Interviewer: A lysine stands out at this site, a charged residue on a short helix beside an isoleucine and a leucine. It belongs to TsaE, a tRNA threonylcarbamoyladenosine biosynthesis protein from Chitinophagales, and the binder is an antibody Fv.

The target is: MTKNFSLSSLERLPDLASEIFLFCPNKKIFALSGEMGSGKTTLIGALCRMLGVKDRVTSPTFPIVNEYYATGRISHIDLYRLNSISEVLNIGIEEYLAGNEYCFIEWPQLIKILLPSDTVFIKIECDKEKRKITITSS

The starting design is: VH: DVQLQESGPGLVKPSQSLSLTCTVTGYSITSIDFWNWIRQFPGNELEWMGYIDFEGDTGYNPSLKSRISITRDTSKNQFFLQLNPVTTEDTATYYCARLDHQRRYLAYWGQGTLVTVSA VL: DIKMTQSPSLMSASPGEKVTMTCSASSSVSYVYWYQQKPRSSPKPWIYLTSKLISGVPARFSGSGSGTSYSLTISSMEAEDAATYYCQQISFNTLTFGAGTKLEIK

Predicted structure:
């Protein structure tokens, strides 16, 4: 299943987050691709707020994993700095994927094949001030 | 049903570029899954070369990463292999194949095309 | 960088014999996949996720293993089983094949 969205204003971001959850009911693992500065963390922030997160959502580029809490644990993972299989294993990625908990992954390219079959893939493409968001889910 | 077919020159000279096309019918290359190139040497050894996925991201065999490029044309539902430069040791049968993400096996293979690298 | 070593490289079996071939990984993998190839044909998926048979594969085939050690077993050899069998693993975004086991009928 594939659905495309266009985003030209950050004011519409909560509406986009709502549409994503409506398109992907009961999905927990979200893998986001896009260039640096494309809005991956901003969109994850909107999704997390929809789930009830009160904390500021910031990029986990350096700590690799941030955790947030609403009705349960929500994991936010950034694989940008990781270059090898051993580095990914060292953060315990399998534990985050095996739980029935929300998990948002930026820069998933190294592990896309191994992500669970019910993973939602989100690609953000920039065209000047506009964003094309492509959602792919099984 | 899903079919993959390799096409391209069967003879390439050393130091030149090998270019192959995989034409996919019955399934969109922008739908979930991974579009692979695999080659089989005359001694029957199989080597996975790389893929391009449904979002256009690539993954390459580290032994080839300095020479390989995999691209796609979604309007034609095709993906391409480029290997540059080649030597006689690149003589092989080249397959394109679809890796099924749900079950993680190479579900559909083309019939293969022999590429000979010879002066 | 995971190497897959298949053993033996060549074996023969009479009809009705039990056949076992092995696939060893240089470091732990989660799953192994098996392909059957006959002459002048592309490889066919045969066993996936270590032990699950592809639809249409005869029930006499089975796969097993964990960690670094995996096997394919034919409980009772039939002439149509003569082929080369390749194991394969996926390590995140890279795939590696074993060198194959050629199985011949006696």
């Amino acid at each position: 299943m594939t659905k495309n969205f266009s985003l030209s204003s950050l004011e519409r971001l909560p509406d986009l987050a709502s549409e994503i959850f409506l398109f992907c009911p009961n999905k927990k693992i979200f893998a986001l691709s896009g260039e640096m500065g494309s809005g991956k963390t901003t969109l994850i922030g909107a999704l997390c707020r929809m789930l009830g997160v009160k904390d500021r959502v910031t990029s986990p580029t350096f700590p690799i994993v941030n955790e947030y809490y609403a009705t349960g644990r929500i994991s936010h993972i950034d694989l940008y700095r990781l270059n090898s299989i051993s580095e990914v294993l060292n953060i315990g990625i399998e534990e985050y994927l095996a739980g029935n908990e929300y998990c948002f992954i930026e820069w998933p390219q190294l592990i896309k094949i191994l992500l669970p079959s019910d993973t939602v893939f989100i690609k953000i493409e920039c065209d000047k001030e506009k964003r094309k968001i492509t959602i792919t889910s099984s | 049903d899903v079919q993959l077919q390799e096409s391209g020159p069967g003879l390439v000279k050393p130091s030149q570029s090998l270019s192959l096309t995989c034409t996919v019918t019955g399934y969109s290359i922008t739908s979930i899954d991974f579009w692979n190139w695999i080659r089989q040497f005359p001694g029957n050894e199989l080597e996975w070369m790389g893929y391009i996925d449904f979002e256009g991201d690539t993954g390459y065999n580290p032994s080839l990463k300095s020479r390989i490029s995999i691209t796609r044309d979604t309007s034609k539902n095709q993906f391409f292999l480029q290997l540059n430069p080649v030597t006689t040791e690149d003589t092989a049968t080249y397959y394109c194949a679809r890796l099924d993400h749900q079950r993680r096996y190479l579900a559909y293979w083309g019939q293969g095309t022999l590429v000979t690298v010879s002066a | 960088d995971i190497k897959m070593t298949q053993s033996p490289s060549l074996m023969s079996a009479s009809p009705g014999e039990k056949v076992t071939m092995t696939c060893s990984a240089s470091s732990s993998v989660s799953y192994v996949y098996w392909y059957q190839q006959k002459p002048r044909s592309s490889p066919k998926p045969w066993i996936y996720l270590t032990s699950k048979l592809i639809s249409g594969v005869p029930a006499r085939f089975s796969g097993s293993g964990s960690g670094t050690s995996y096997s394919l077993t034919i409980s009772s050899m039939e002439a149509e089983d003569a082929a080369t069998y390749y194991c394969q693993q996926i390590s995140f975004n890279t795939l590696t094949f074993g060198a194959g086991t050629k199985l011949e009928i006696k």

How should we read the trials?

Designer: Every structure and outcome here is computed, not measured. Numbering runs sequentially along each chain, with H: and L: marking the heavy and light chains. Target residues, like that lysine, Lys112, have no prefix. Each trial is compared with the template, the best design so far.

Interviewer: With glutamate in place of H:Asp57 and proline in place of L:Ser91, does binding get worse or better?

Designer: Worse, by the prediction. In CDR-H2, the longer acid keeps aspartate's hydrogen bond to Gln109 and salt bridge to Lys112, but loses the Lys123 salt bridge and the packing on Gln109. Proline, in CDR-L3, only grazes Ile85, as serine does. Either substitution could be responsible.

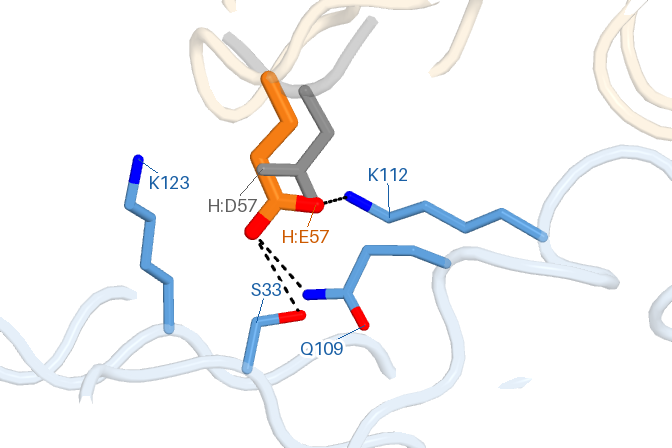
Glutamate in place of H:Asp57 near Gln109, Lys112 and Lys123, with the old side chain gray, the new one orange and target residues blue. Only one of the repeated predictions is pictured each time, with dashes for its possible hydrogen bonds; only those that persist from model to model count as bonds in the text.

Interviewer: Do tryptophan in place of H:Phe34 and isoleucine in place of H:Phe54 undermine what the template does well?

Designer: Yes, predicted binding falls sharply. H:Phe34, in CDR-H1, rests on Lys112 and Ile113, and H:Phe54 on Lys112, Phe121 and Thr136. The variant has no reliable placement, so I can't separate added bulk from a lost ring.

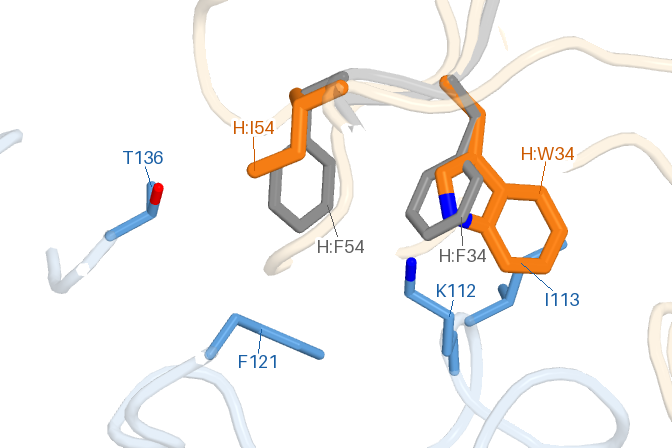
Tryptophan in place of H:Phe34 and isoleucine in place of H:Phe54, overlaid on the template's pose near Lys112, Ile113 and Phe121.

Interviewer: With tyrosine in place of H:His101, does the design bind less well?

Designer: No, it is predicted to bind about as well. This CDR-H3 histidine hydrogen-bonds to the backbone of Lys112, Ile113 and Leu115. Tyrosine bonds to that of Leu115 and Pro116, keeps the packing on Ile113 and Phe121, and reaches Ser117. Gains and losses seem to cancel, and histidine stays.

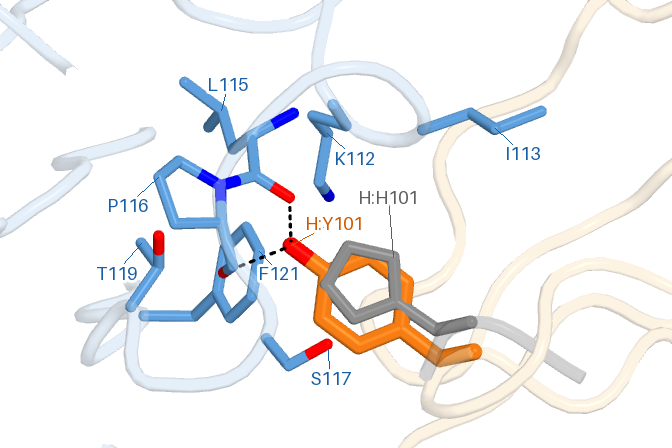
Tyrosine in place of H:His101, with Ile113, Leu115, Pro116 and Phe121.

Interviewer: What impact does alanine in place of H:Glu55 have?

Designer: Predicted binding strength decreases greatly. The backbone hydrogen bond to Lys123 survives, but alanine can neither pair with Lys112 nor pack along Lys123, and H:Asp57 loses its bond to Gln109. An acid seems valuable beside these lysines.

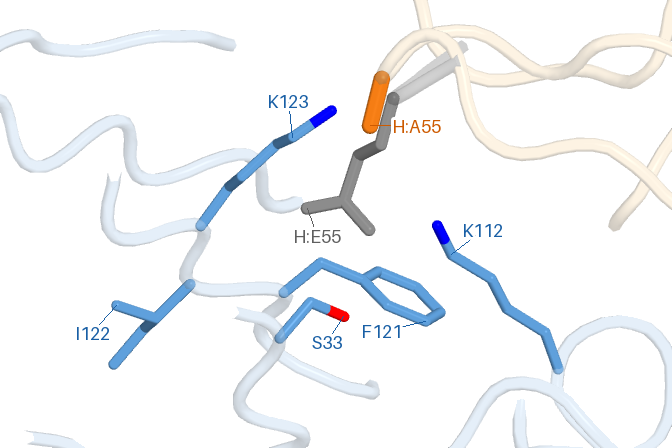
Alanine in place of H:Glu55, with Lys112 and Lys123.

Interviewer: How would you summarise tyrosine in place of H:Phe34 with leucine in place of L:Asn93?

Designer: Greatly reduced binding is predicted. The original residues lie against Lys112 and Ile113, and against Leu110, respectively. One substitution adds a hydroxyl and the other removes a polar amide, but the modelled complex is too uncertain to say which hurts.

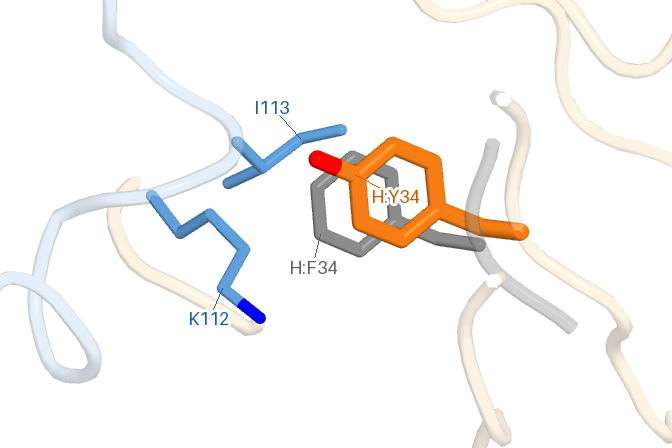
Tyrosine in place of H:Phe34, with Lys112 and Ile113.

Interviewer: Do aspartate in place of H:Glu55 and tyrosine in place of L:Phe92 weaken or strengthen the association?

Designer: They weaken it severely in the model. Aspartate keeps glutamate's contacts, though H:Asp57 lets go of Gln109 and Lys123. Phenylalanine covers Ile85, Val88, Leu89, Ile111 and Leu114, while tyrosine holds only Ile85. A hydroxyl may suit that oily patch poorly, but the shorter acid could contribute too.

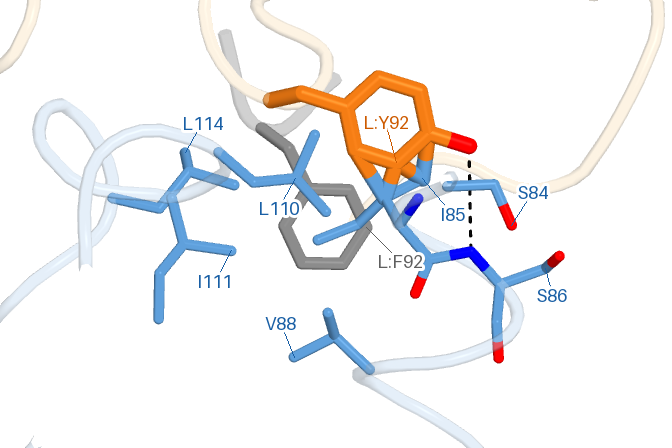
Tyrosine in place of L:Phe92, with Ile85, Val88, Ile111 and Leu114.

Interviewer: With lysine in place of H:Arg104 and leucine in place of L:Phe92, is binding worse or better?

Designer: Better, the prediction says, and both enter the template. Lysine, in CDR-H3, keeps arginine's hydrogen bonds to the Ile113 and Leu115 backbone but releases Leu114. Leucine keeps Ile85 and Val88, trading the ring's other contacts for Leu110. A positive group suits carbonyls at a helix end, and leucine suits a nonpolar patch, but the contacts don't show where the gain arises.

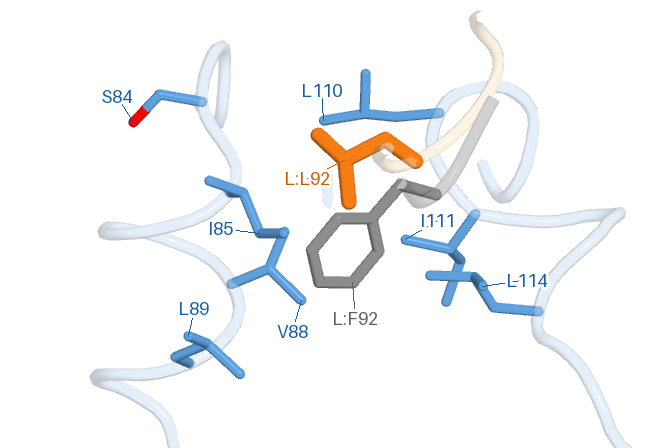
Leucine in place of L:Phe92, with Ile85, Val88 and Leu110.

Interviewer: Does tyrosine in place of H:Asp57 undermine the template?

Designer: No, it builds on it, with better predicted binding, and is carried forward. The salt bridges and the Gln109 hydrogen bond go, and the ring lies against Ser33, Gln109 and Lys123. Framework H:Arg72 now sits near the like-charged Lys123. The packing apparently outweighs these costs, perhaps because H:Asp53 and H:Glu55 still pair with Lys112.

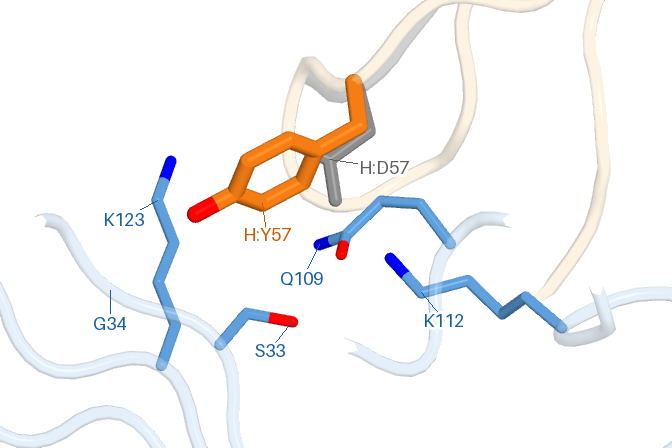
Tyrosine in place of H:Asp57, with Ser33, Gln109, Lys112 and Lys123.

Interviewer: With histidine in place of H:Tyr57, does it bind less well?

Designer: Yes, far less well in the prediction. Histidine gains a hydrogen bond to Lys112 but loses tyrosine's packing, and L:Asn93 shifts its hydrogen bond from the Leu110 backbone to that of Gln109. The smaller ring seems to offer neither tyrosine's coverage nor aspartate's negative charge.

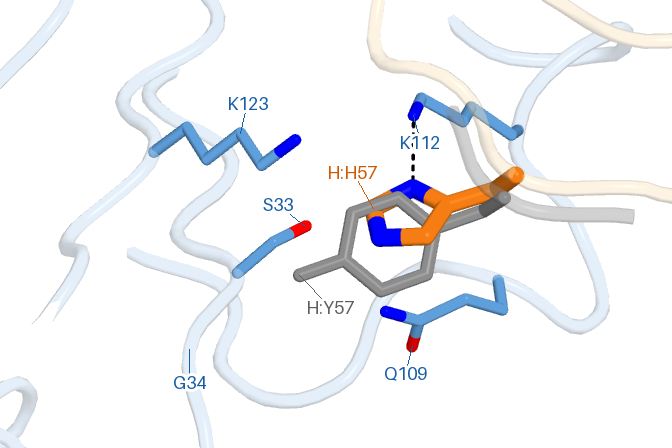
Histidine in place of H:Tyr57, with Ser33, Gln109, Lys112 and Lys123.

Interviewer: What is the impact of tryptophan in place of H:Glu55?

Designer: Computed binding strength drops steeply, and no dependable pose emerges. As with alanine, the charge that pairs with Lys112 is gone, which is a plausible cause. The large ring may also crowd the site.

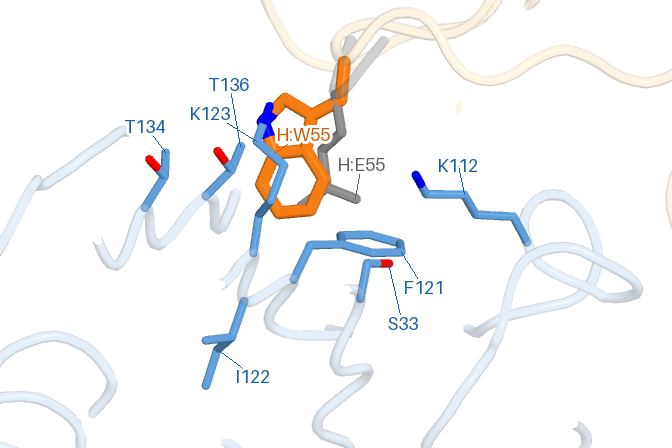
Tryptophan in place of H:Glu55, overlaid with Lys112, Phe121 and Lys123.

Interviewer: What follows from leucine in place of H:Tyr51 and arginine in place of H:His101?

Designer: Much reduced binding, as modelled. In CDR-H2, leucine scarcely reaches Ile113, where tyrosine sits firmly. Arginine also leaves Ile113, bonding farther along the backbone at Leu115, Pro116 and Ser117. Uncovering Ile113 may be the cost, though neither substitution is isolated.

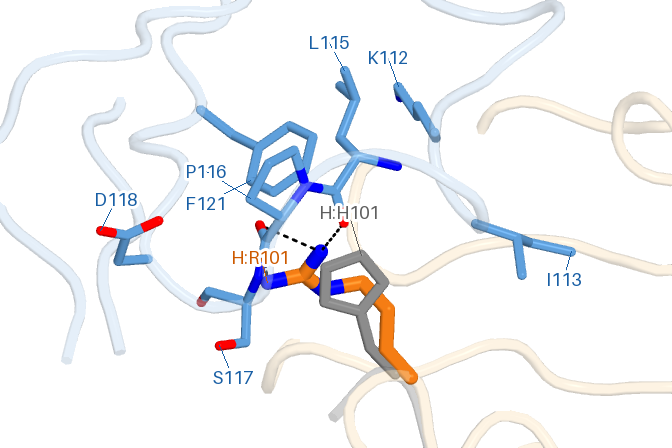
Arginine in place of H:His101, with Ile113, Leu115, Pro116 and Ser117.

Interviewer: Do arginine in place of H:Lys104 and leucine in place of L:Ile90 weaken or strengthen the association?

Designer: They are predicted to weaken it. Arginine regains Leu114, and leucine, in CDR-L3, touches Leu114 as well as Ile113. However, L:Leu92 leaves Val88, and L:Asn93 loses its backbone bond to Leu110. The added contacts may come at the expense of that loop's fit.

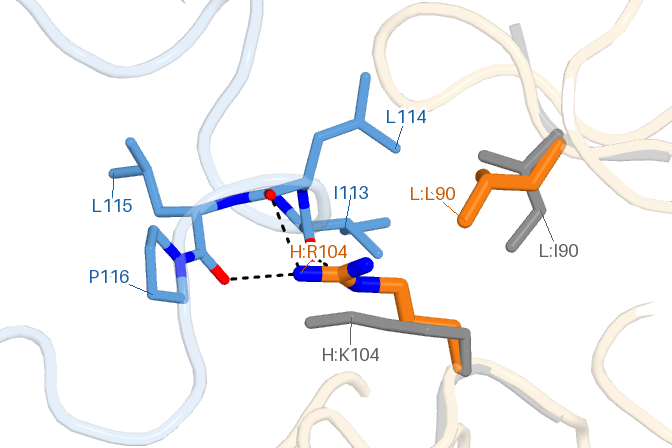
Arginine in place of H:Lys104 and leucine in place of L:Ile90, with Ile113, Leu114 and Leu115.

Interviewer: With tyrosine in place of H:Phe54, is binding worse or better?

Designer: Much worse, by the prediction. Phenylalanine lies on Phe121 and Thr136, on the target's strands, while the variant has no trustworthy placement. Only a hydroxyl is added, so I infer that this spot lacks room or a polar partner for it.

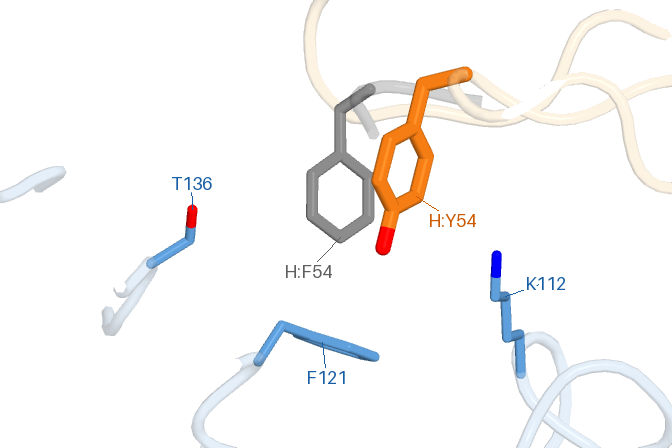
Tyrosine in place of H:Phe54, with Lys112, Phe121 and Thr136.

Interviewer: Does isoleucine in place of L:Leu95 undermine the template?

Designer: Yes, predicted binding is weaker. This CDR-L3 leucine just brushes Ile113, and isoleucine makes no lasting contact. So small a difference hardly explains the result, though branching nearer the backbone might disturb the loop.

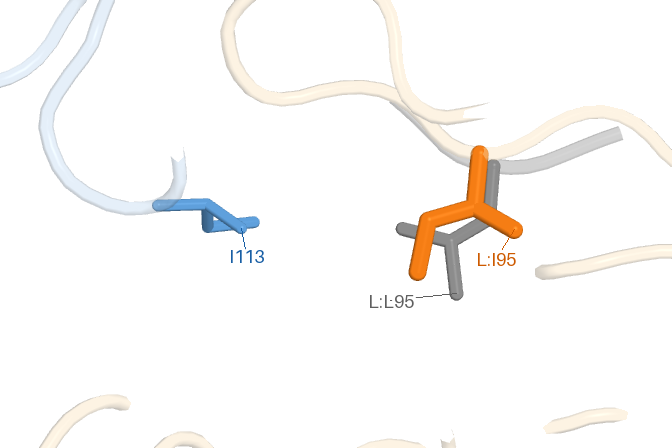
Isoleucine in place of L:Leu95, with Ile113.

Interviewer: With serine in place of H:Tyr51, does it bind less well?

Designer: Yes, it is expected to bind far less well. Serine falls short of Ile113, H:His101 loses its bond to that residue's backbone, and H:Ile32 leaves Ser138. Consistent with the leucine variant, the ring's reach seems to help seat the heavy chain.

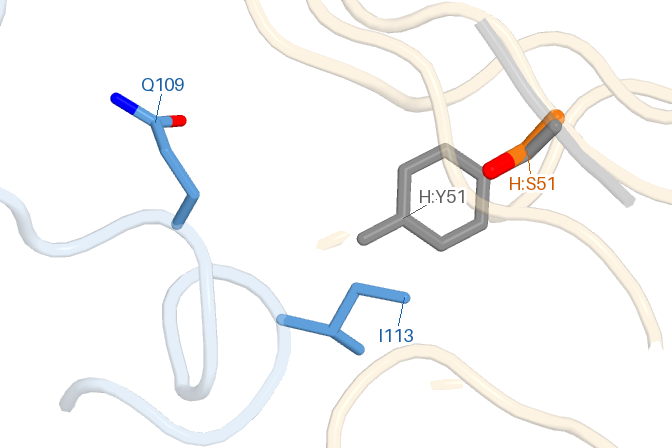
Serine in place of H:Tyr51, with Gln109 and Ile113.

Interviewer: What impact do aspartate in place of H:Phe34 and valine in place of H:Lys104 have?

Designer: Predicted binding strength decreases drastically, leaving no credible pose. Aspartate puts a charge where a ring meets Ile113, and valine's side chain cannot make lysine's hydrogen bonds to the target backbone. Either could account for it.

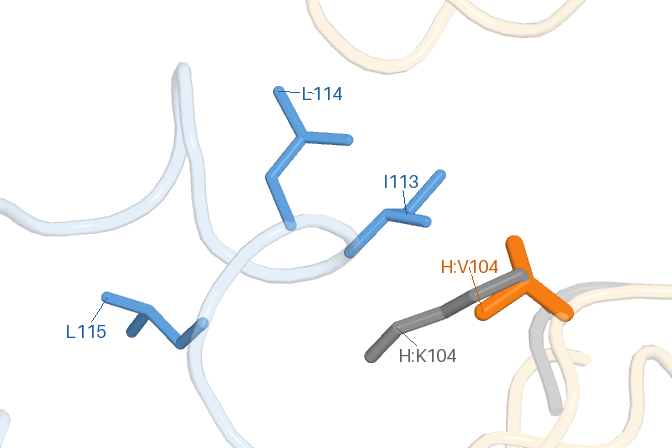
Valine in place of H:Lys104, overlaid on the template's pose near Ile113, Leu114 and Leu115.

Interviewer: And the consequence of phenylalanine in place of L:Ile90?

Designer: Heavily reduced binding is predicted. The ring adds Leu114 to the Ile113 contact, but L:Leu92 and L:Asn93 suffer the same losses as in the trial with leucine here, and H:His101 loses its Ile113 backbone bond. A side chain reaching farther probably displaces its neighbours.

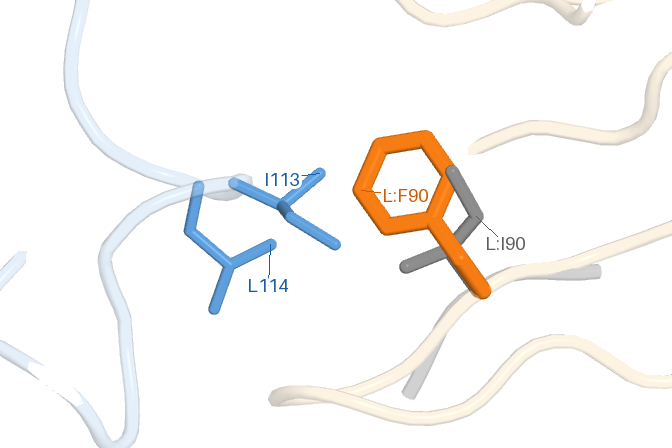
Phenylalanine in place of L:Ile90, with Ile113 and Leu114.

Interviewer: Which design comes out best?

Designer: The one carrying H:Tyr57, H:Lys104 and L:Leu92. It is predicted to bind better than the start, and its interface is modelled with confidence.

Its sequences are: VH: DVQLQESGPGLVKPSQSLSLTCTVTGYSITSIDFWNWIRQFPGNELEWMGYIDFEGYTGYNPSLKSRISITRDTSKNQFFLQLNPVTTEDTATYYCARLDHQRKYLAYWGQGTLVTVSA VL: DIKMTQSPSLMSASPGEKVTMTCSASSSVSYVYWYQQKPRSSPKPWIYLTSKLISGVPARFSGSGSGTSYSLTISSMEAEDAATYYCQQISLNTLTFGAGTKLEIK

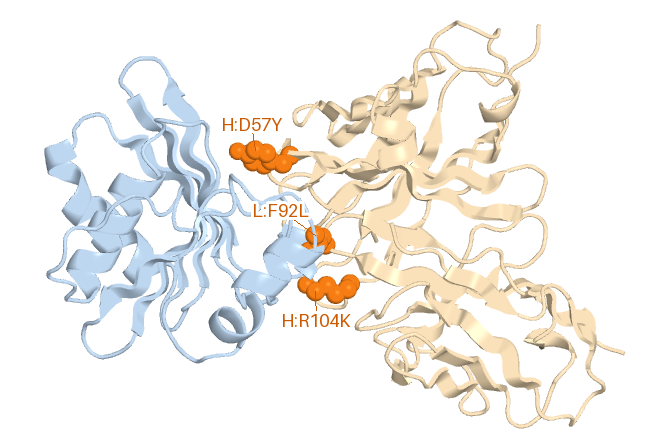
The whole final complex, with the target pale blue, the binder pale orange and side chains that differ from the start as orange spheres.

Interviewer: What does this target want from a binder?

Designer: The predictions favor surrounding Ile113 with rings at H:Phe34, H:Tyr51 and H:His101, where tyrosine does about as well, plus the more compact L:Ile90. They favor acids facing Lys112, from H:Asp53 and especially H:Glu55, and hydrogen-bond donors for the nearby backbone, from H:His101 and H:Lys104. Around these, they favor plain phenylalanine at H:Phe54 against Phe121, a broad ring at H:Tyr57 against Gln109 and Lys123, and nonpolar L:Leu92 on Ile85, Val88 and Leu110.

They argue against removing the charge of H:Glu55, shrinking H:Tyr51 or H:Tyr57, adding a hydroxyl to H:Phe54, enlarging L:Ile90 or swapping L:Leu95 for isoleucine. Replacing H:Phe34 also looks risky, though it is only ever changed alongside another residue.